Scientist: The target is a GFA domain-containing protein from the fungal family Mycenaceae, possibly just one domain of it. The site consists mostly of strands and loops, and the binder is a nanobody.

Target: MTPPAEAKTPTLPPVAWPEDAEIKVYTGGCHCKKIRYEFEHPDIYTMPVVDCNCSICEAKGYLMVYVREEKFKFTAGSEDDLTKYEFASRTASHRFCSTCGSSIGPIGKGILEGVVVVNVRTVDGIDLPRLQLQKNDGRSY

Starting binder: QLQLVESGGGLVQAGGSMRLSCAASRNIFIPLAGWHRQAPGKQRELVAKITVLGTEYADSVKGRFTISRDNTKNTVYLQMNSLKVEDTAVYYCAAAGGFDGPIYWGQGTQVTVSS

Computed backbone of the complex, before any changes:
């Protein structure tokens, strides 16, 4: 993996996607395939993927990218097939398949309404060593 | 602990400009940042916020204030142009760290706009 020299940028996610970014369509879902989704995102390998060490992110194994809600849709299953967990500030609903337990990523609430977070471990065909991980020391909050 | 440090406040004439800075004490992920202000005798109000979805502004400052961030310095800025006496307040930086943490607030910086 390339050192994060070109990621001299801080661990903050982009406020908006680059204006000229090539947008791709990704698919994914839970292990048992009850939940399937697709979403639009710039080439994931060219964007920071957030690896946070806070308790929930570690427990769930999240590797996170962020999309607007209108760029994400289920292609099988629905929110009713997901178990949801909320705590602390309740700015997110952590969602996992009610059957197989796969954590597809949290969805924003309140001040984060409209933000969908996708756990890239659940995205089809992702080559994890190619990800540009941006470490986040959430435990130090 | 995450600490947010505001700077750049002070005294400015009406019609003038000022830039506030909010620096985090650590280079860490901040998915939501914003500026609030509190004038004497008033409730604290949102001025501007920046998220992964983009920027939002209070109606009273649209077109005059711009929120931005410098990814290389983990710093959030508020550029304030065409300042009015009504903009006089203590300005607070706020950030939400991660999905399992609280909202962090800075100590505030005074902005005073004189006529």
């Amino acid at each position: 993996m390339t050192p994060p020299a070109e990621a001299k940028t801080p661990t903050l996610p982009p406020v908006a996607w680059p204006e000229d970014a090539e947008i791709k369509v990704y698919t994914g879902g839970c292990h048992c395939k009850k939940i399937r989704y697709e979403f639009e995102h710039p080439d994931i390998y060219t964007m920071p993927v957030v690896d946070c060490n806070c308790s929930i992110c570690e427990a769930k194994g999240y590797l996170m990218v962020y999309v607007r809600e209108e760029k994400f849709k289920f292609t099988a299953g629905s929110e009713d097939d997901l178990t949801k967990y909320e705590f602390a500030s309740r700015t997110a609903s952590h969602r996992f398949c009610s059957t197989c337990g796969s954590s597809i990523g949290p969805i924003g609430k309140g001040i984060l309404e409209g933000v969908v977070v996708v756990n890239v471990r659940t995205v089809d065909g992702i080559d994890l060593p190619r990800l540009q991980l941006q470490k986040n020391d959430g435990r130090s909050y | 602990q995450l600490q947010l440090v505001e700077s750049g406040g002070g005294l400015v004439q009406a019609g003038g400009s000022m830039r506030l800075s909010c620096a985090a004490s650590r280079n860490i992920f901040i998915p939501l940042a914003g500026w609030h202000r509190q004038a004497p005798g008033k409730q604290r109000e949102l001025v501007a916020k920046i998220t992964v979805l983009g920027t939002e502004y209070a109606d009273s400052v649209k077109g005059r204030f711009t929120i931005s961030r410098d990814n290389t310095k983990n710093t959030v800025y508020l550029q304030m142009n065409s300042l009015k006496v009504e903009d006089t307040a203590v300005y607070y930086c706020a950030a939400a760290g991660g999905f399992d943490g609280p909202i962090y607030w800075g100590q505030g910086t005074q902005v005073t706009v004189s006529s």

Colleague: All structures and binding effects here come from computation, not measurement. Numbering runs sequentially along each chain, without an antibody scheme. Mutations are always the binder's.

Scientist: The first step makes Ile30→Phe in CDR1, Val52→Ile in CDR2, and Asp100→Gly and Ile103→Gly in CDR3. The starting design has no reliable pose to read contacts from. Which way does predicted affinity shift?

Colleague: Downward. The variant cannot be placed reliably either, so the reason is unclear.

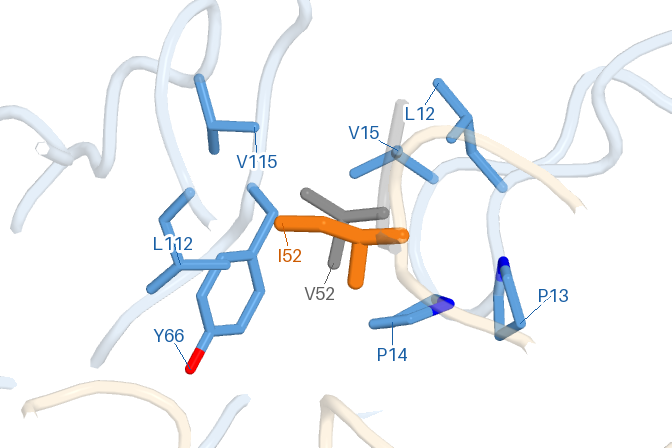
Val52→Ile near target Val15, Tyr66 and Val115, with the old side chain gray, the new one orange and target residues blue. The close-ups each come from a single predicted structure, whose polar contacts are dashed; the description keeps to bonds found in a majority of the models.

Scientist: From the same start, would Leu53→Asp in CDR2 with Asp100→Tyr tighten or loosen the modelled grip?

Colleague: Loosen it, again with no dependable contacts to explain why.

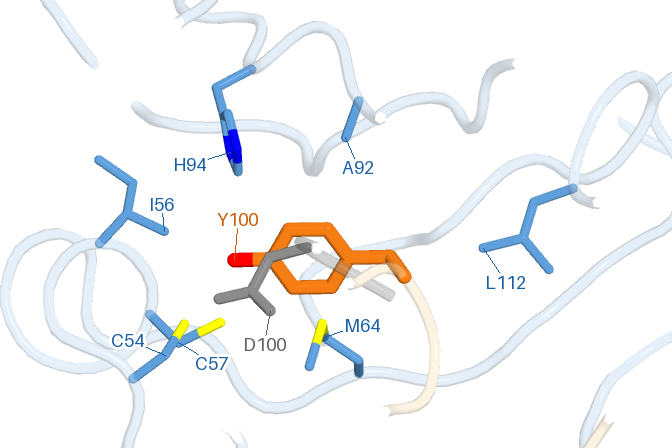
Asp100→Tyr, overlaid near target Ile56, Ala92 and His94.

Scientist: Do Ile30→Thr and Asp100→Gly impair predicted binding?

Colleague: No, they improve it, and this becomes the baseline. A credible pose appears, with Gly100's backbone hydrogen-bonding to target Ser89 and Thr30 grazing target Asn136. Glycine's flexibility may help CDR3 settle, but it was also in the first losing set, so neither mutation earns sole credit.

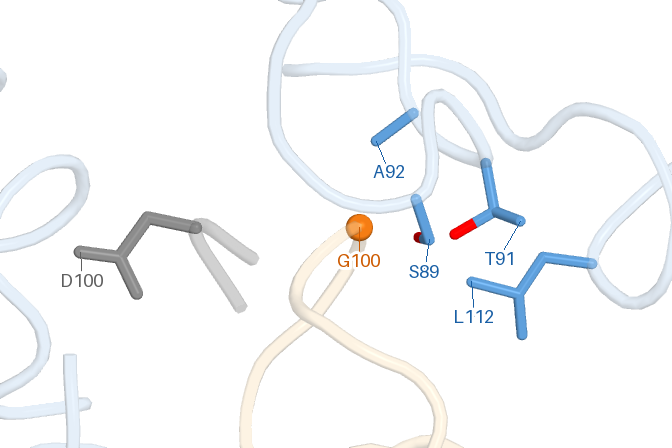
Asp100→Gly, overlaid near target Ser89 and Thr91.

Scientist: In CDR3, Phe99 rests against target Tyr66, Ala92, Pro106, Ile107, Gly108, Leu112, Val115 and Val117. Is binding impaired by Phe99→Ile?

Colleague: Not at all; it's predicted to be enhanced, and Ile99 is kept. It retains target Ala92, Pro106 and Val117 and adds a backbone hydrogen bond to His94. Binder Arg26 gains target Asp137 and Tyr141, and binder Asn27 bonds to target Lys135's backbone, although binder Leu53 leaves target Tyr66 and Val67. In this setting, a smaller hydrophobe may let CDR1 approach.

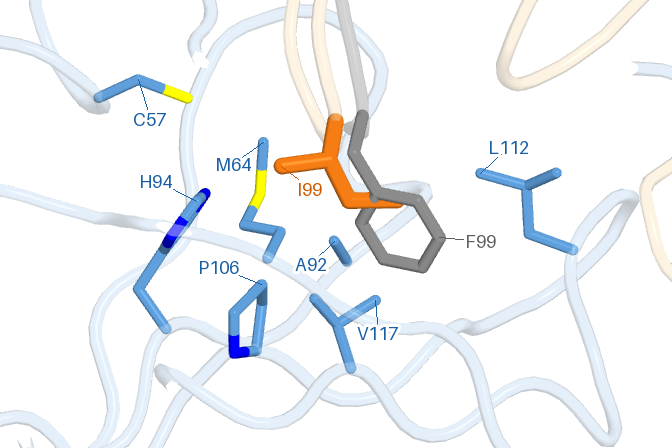
Phe99→Ile among target Ala92, His94, Pro106 and Val117.

Scientist: Asn27 bonds to the backbones of target Lys135 and Asp137. Thr51 skims target Pro13, Ile111 and Leu112, while Leu53 meets target Arg68, Gly114 and Val115. What consequence do Asn27→Asp, Thr51→Asn and Leu53→Val have?

Colleague: Predicted binding becomes far weaker, and the pose uncertain. Valine may lack the reach needed at 53, though any of the three could contribute.

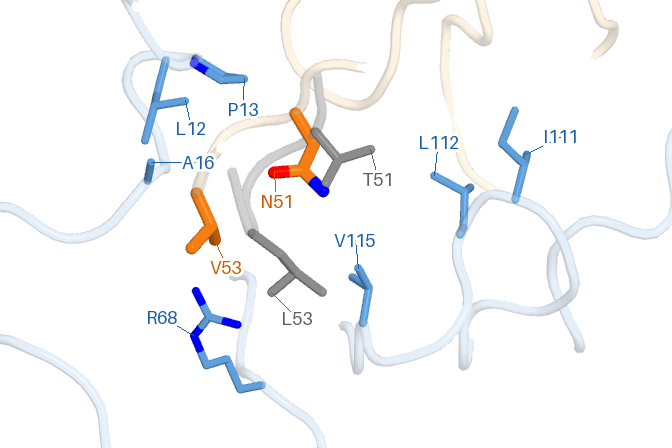
Leu53→Val and Thr51→Asn, overlaid near target Pro13, Arg68 and Val115.

Scientist: Leu32 in CDR1 touches target Ile111, and Ile103 touches target Ser89. Where do Leu32→Tyr and Ile103→Asp send predicted affinity?

Colleague: Sharply downward. The binder sits differently, with Tyr32 on target Ile111, and Asp103 against target Gly110 and Ile111, bonding to the latter's backbone. Those contacts alone don't explain the drop.

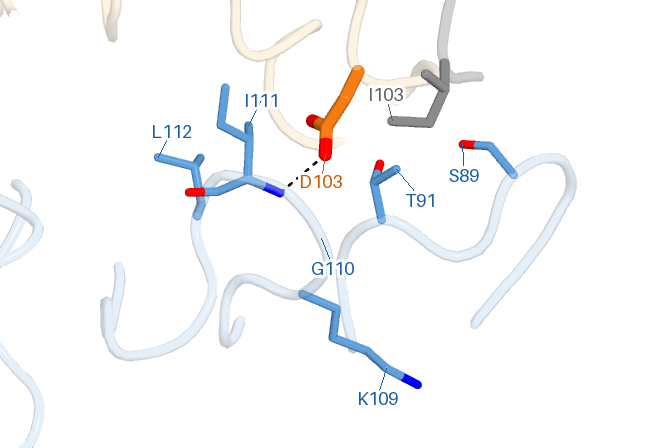
Ile103→Asp near target Ser89, Gly110 and Ile111.

Scientist: In CDR2, Lys49 bonds to target Ile111's backbone and Ile50 leans on target Leu12. Gly101's backbone bonds to target Ser89, and Asn27 still holds target Lys135 and Asp137. Would Asn27→Lys, Lys49→Phe, Ile50→Phe and Gly101→Leu tighten or loosen the grip?

Colleague: Loosen it greatly in the prediction, leaving no trustworthy pose. Replacing hydrogen-bonding residues while adding bulk may be too disruptive.

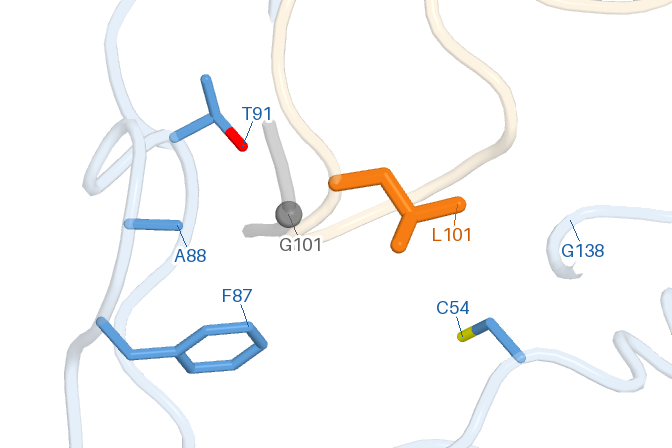
Gly101→Leu near target Phe87, Ala88 and Thr91.

Scientist: Leu32 still lies on target Ile111, and Thr51 hardly reaches the target. Do Leu32→Tyr and Thr51→Asp impair binding?

Colleague: Yes, predicted binding is impaired. Tyr32 covers target Ile111 and Leu112, and Asp51 forms a salt bridge with target Arg68. But the pose shifts, and binder Arg26 loses contacts with target Asp137 and Arg139. The new charge pair may not repay the cost of shedding water.

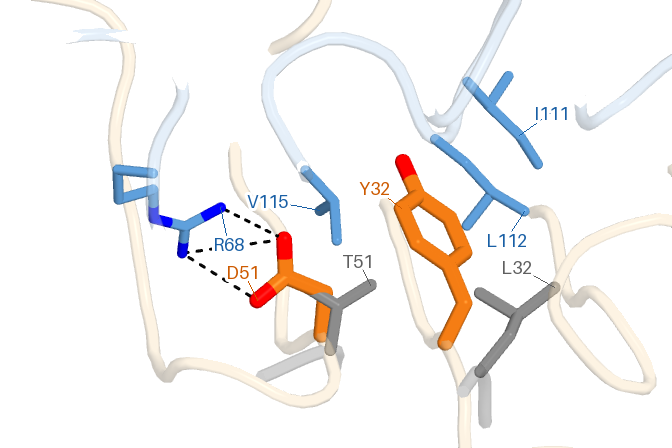
Leu32→Tyr and Thr51→Asp near target Arg68, Ile111 and Leu112.

Scientist: Pro31 only brushes target Leu112, Leu32 meets target Ile111, and Leu53 has its contacts plus a backbone bond to target Arg68. What follows from Pro31→Leu, Leu32→Tyr and Leu53→Phe?

Colleague: Predicted binding becomes stronger, and all three enter the baseline. Leu31 reaches target Tyr66 and Leu112, Tyr32 covers target Ile111 and Leu112, and Phe53 spans target Tyr66, Val67, Arg68 and Val115. The shifted pose separates binder Arg26 from target Asp137 but adds backbone bonds from binder Gly97 and Gly101 to target Tyr141 and Thr91, respectively. Larger side chains probably cover this mostly nonpolar surface better.

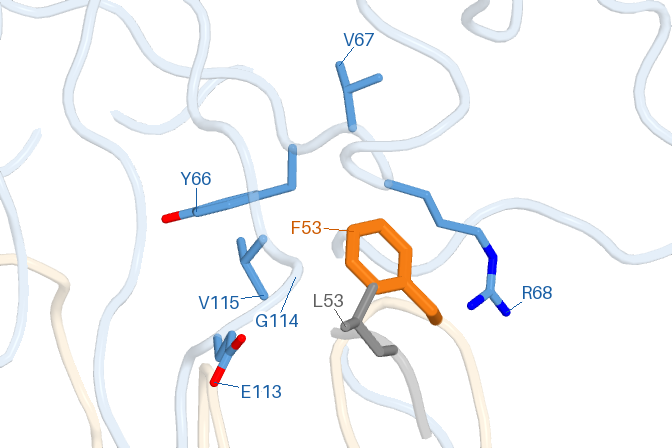
Leu53→Phe beside target Tyr66, Val67, Arg68 and Val115.

Scientist: Phe53 lies across those strands, and Ile103 now touches target Thr91 and Ile111. Which way do Phe53→Leu and Ile103→Leu move affinity?

Colleague: Downward, by prediction. Leu53 keeps the ring's partners and regains the bond to target Arg68, but the pose shifts, and both Leu103 and binder Gly101 lose target Thr91. Losing either the broad ring or that CDR3 support could explain it.

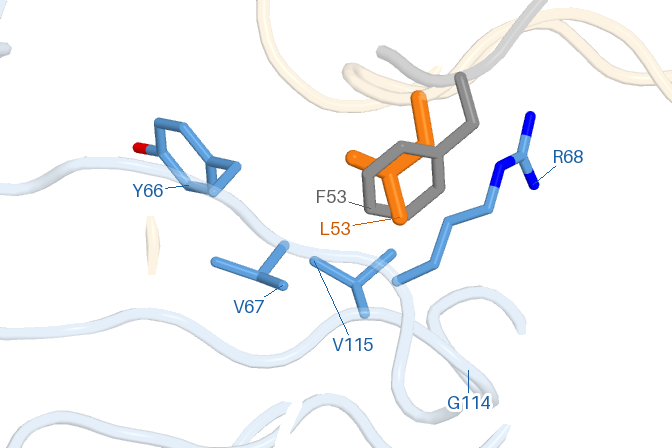
Phe53→Leu beside target Tyr66, Arg68 and Val115.

Scientist: Thr30 grazes target Pro13, Asn136 and Tyr141, and Gly100 grazes target Phe87. Phe53 holds its strands, while Ile99 sits on target Ala92, Pro106 and Val117. Is binding impaired by Thr30→Gln, Phe53→Leu, Ile99→Phe and Gly100→Asp?

Colleague: Yes, it's predicted to be. Gln30 bonds to target Tyr141, Phe99 adds target Tyr66 and Leu112, and Asp100 meets target Cys54 and Phe87. However, the backbone bonds from binder Gly97 to target Tyr141 and binder Gly101 to target Thr91 disappear, perhaps outweighing those gains.

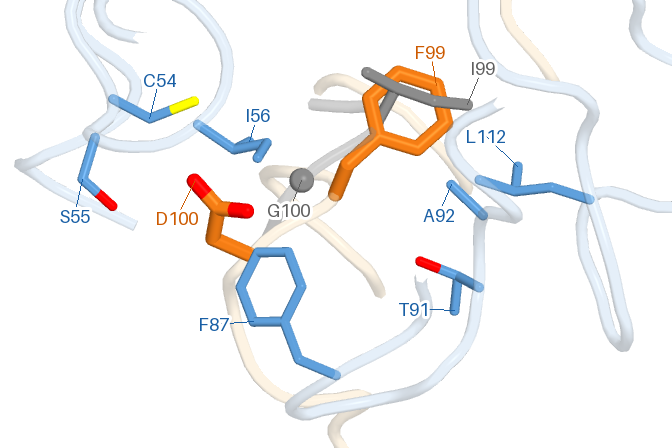
Ile99→Phe and Gly100→Asp near target Cys54, Phe87 and Ala92.

Scientist: Tyr32 covers target Ile111 and Leu112, and Ala96 in CDR3 just reaches the latter. Val52, beside Phe53, touches target Val15 and Tyr66. Would Tyr32→Trp, Val52→Leu, Phe53→Val and Ala96→Val tighten or loosen the modelled grip?

Colleague: Loosen it severely, with no reliable placement left. Enlarging three side chains while removing the ring at 53 may spoil the fit.

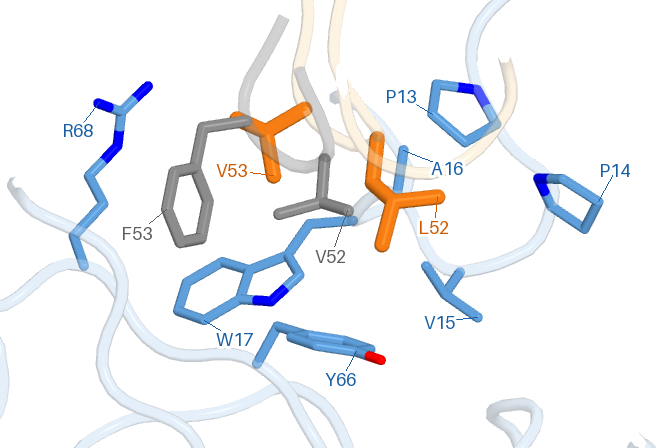
Phe53→Val and Val52→Leu, overlaid near target Val15, Tyr66 and Arg68.

Scientist: Phe53 still lies by target Tyr66, Ile99 by target Pro106 and Ile103 by target Thr91. Do Phe53→Leu, Ile99→Phe and Ile103→Leu impair binding?

Colleague: Yes, computed binding suffers. Phe99 adds target Tyr66, Leu112 and Val115, but Leu53 loses target Tyr66 and Leu103 loses target Thr91. The binder's glycine backbone bonds to target Tyr141 and Thr91 go too. Wider packing at 99 apparently cannot compensate.

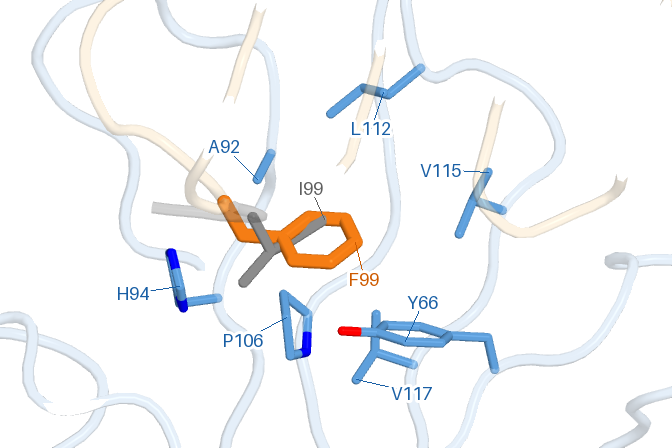
Ile99→Phe among target Tyr66, Pro106 and Leu112.

Scientist: Thr55 in CDR2 rests on target Pro10. What consequence does Thr55→Tyr have?

Colleague: Essentially none; predicted binding is about the same, so Thr55 stays. The ring also reaches target Leu12, but extra contact on that terminal loop may be worth little.

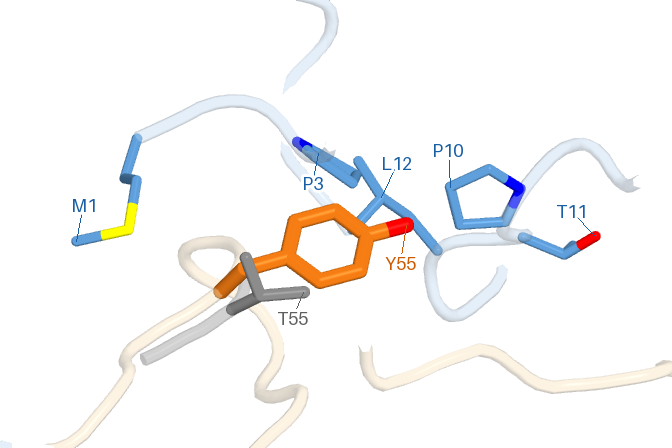
Thr55→Tyr near target Pro10 and Leu12.

Scientist: Ile28 in CDR1 touches target Tyr141, and Leu31 touches target Tyr66 and Leu112. Ala96 and Gly100 skim target Leu112 and Phe87, respectively. Predict the direction for Ile28→Phe, Leu31→Phe, Ala96→Tyr and Gly100→Thr.

Colleague: Downward; affinity is expected to drop steeply. Tyr96 bonds to target Thr91, Thr100 meets target Ile56 and Phe87, and Phe28 keeps target Tyr141. Yet Phe31 trades target Leu112 for Asn136, and binder Ile99 loses target Val117. The added bulk may displace existing hydrophobic contacts.

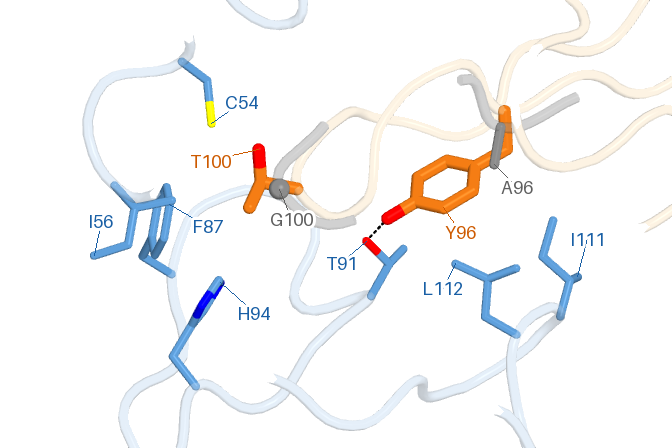
Gly100→Thr and Ala96→Tyr near target Ile56, Phe87 and Thr91.

Scientist: Ile50 contacts target Leu12, Thr51 brushes target Pro13, Ile99 occupies its usual patch, and Pro102 in CDR3 meets target Tyr141. Would Ile50→Val, Thr51→Val, Ile99→Val and Pro102→Leu tighten or loosen the predicted grip?

Colleague: Loosen it. In a shifted pose, Val50 has no lasting contact, and Val99 exchanges packing on target Ala92 and Val117 for Met64 and His94. Leu102 keeps target Tyr141. Valine may be too short at 50 or 99.

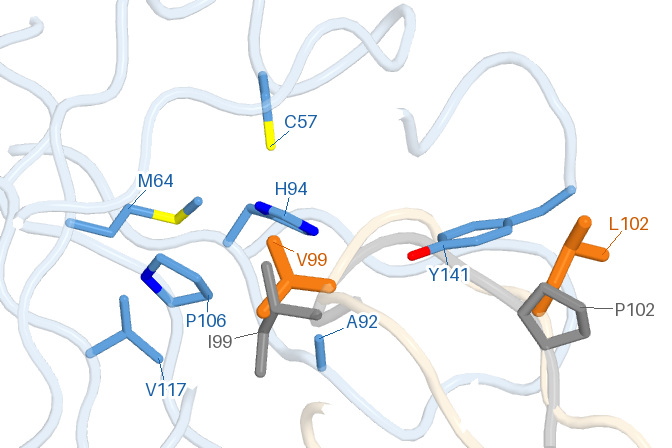
Ile99→Val and Pro102→Leu near target Met64, His94 and Tyr141.

Scientist: With those baseline contacts unchanged, and Ile103 on target Thr91 and Ile111, is binding impaired by Thr51→Asp, Ile99→Phe, Pro102→Gly and Ile103→Asp?

Colleague: Not at all; predicted binding is enhanced, and all four are kept. Phe99 adds target Tyr66 and Leu112, with a backbone bond to His94. Gly102 grazes target Ser89 and Thr91, Asp103 keeps isoleucine's partners, and Asp51 has no persistent contact. Binder Val52 swaps target Val15 for Val115, and framework Arg69 gains target Leu12. A more flexible CDR3 may accommodate the ring, though no mutation is isolated here.

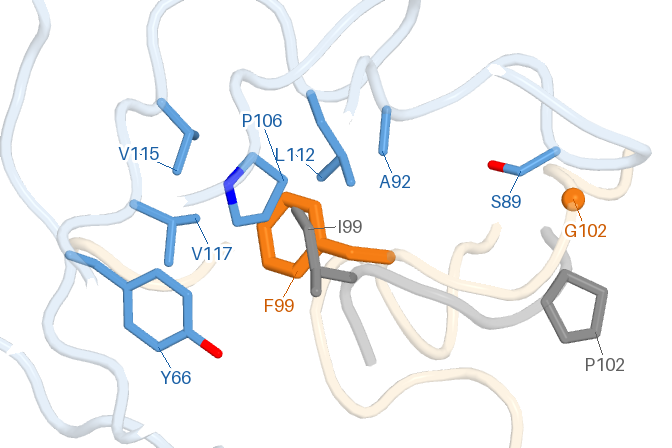
Ile99→Phe and Pro102→Gly near target Tyr66, Ser89 and Pro106.

Scientist: Thr30 skims target Leu12 and Pro13, Leu31 touches target Leu112, Phe53 spans its strands, and Asp103 meets target Thr91 and Ile111. What do Thr30→Leu, Leu31→Pro, Phe53→Leu and Asp103→Ile do to binding?

Colleague: It becomes far weaker in the prediction. Leu30 settles on target Pro13, Pro31 keeps target Leu112 and Ile103 adds target Ser89, but the pose shifts. Leu53 loses target Tyr66, binder Gly101 its bond to target Thr91, and framework Trp105 its contact with target Ile111. These losses probably add up.

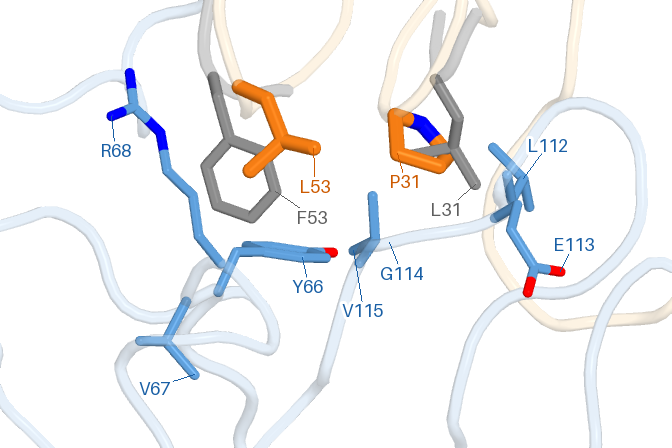
Phe53→Leu and Leu31→Pro near target Tyr66, Arg68 and Leu112.

Scientist: Which design comes out best overall?

Colleague: The one carrying Ile30→Thr, Pro31→Leu, Leu32→Tyr, Thr51→Asp, Leu53→Phe, Asp100→Gly, Pro102→Gly and Ile103→Asp, with the original Phe99 restored. It has a confidently modelled interface and is predicted to bind far better than the start.

Final binder: QLQLVESGGGLVQAGGSMRLSCAASRNIFTLYAGWHRQAPGKQRELVAKIDVFGTEYADSVKGRFTISRDNTKNTVYLQMNSLKVEDTAVYYCAAAGGFGGGDYWGQGTQVTVSS

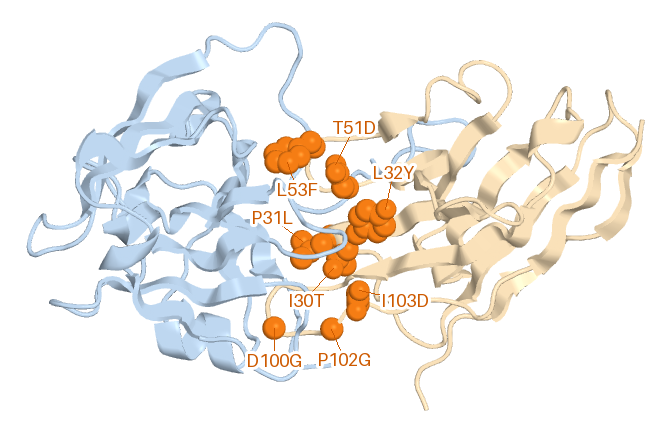
The whole final complex, with the target pale blue, the binder pale orange and side chains that differ from the start as orange spheres.

Scientist: So what does this target want from a binder?

Colleague: The predictions favor hydrophobic coverage supported by backbone hydrogen bonds. Binder Val52 and Phe53 cover target Tyr66 and Val115. Binder Leu31, Tyr32, Ala96 and Trp105 gather around target Ile111 and Leu112, while binder Ile50 and Arg69 hold target Leu12.

Binder position 99 needs a sizeable hydrophobe against target Ala92, Pro106 and Val117, with the choice of isoleucine or phenylalanine apparently depending on its surroundings. Glycines are favored at binder positions 100 to 102, where Gly101's backbone bonds to target Ser89 and Thr91, and position 103 can take aspartate in that setting.

The predictions argue against crowding CDR3, shortening 50 and 99 together, or counting on a salt bridge to target Arg68. Every variant that shrinks binder residue 53 also fares worse, though always alongside other mutations, so the ring there is best kept.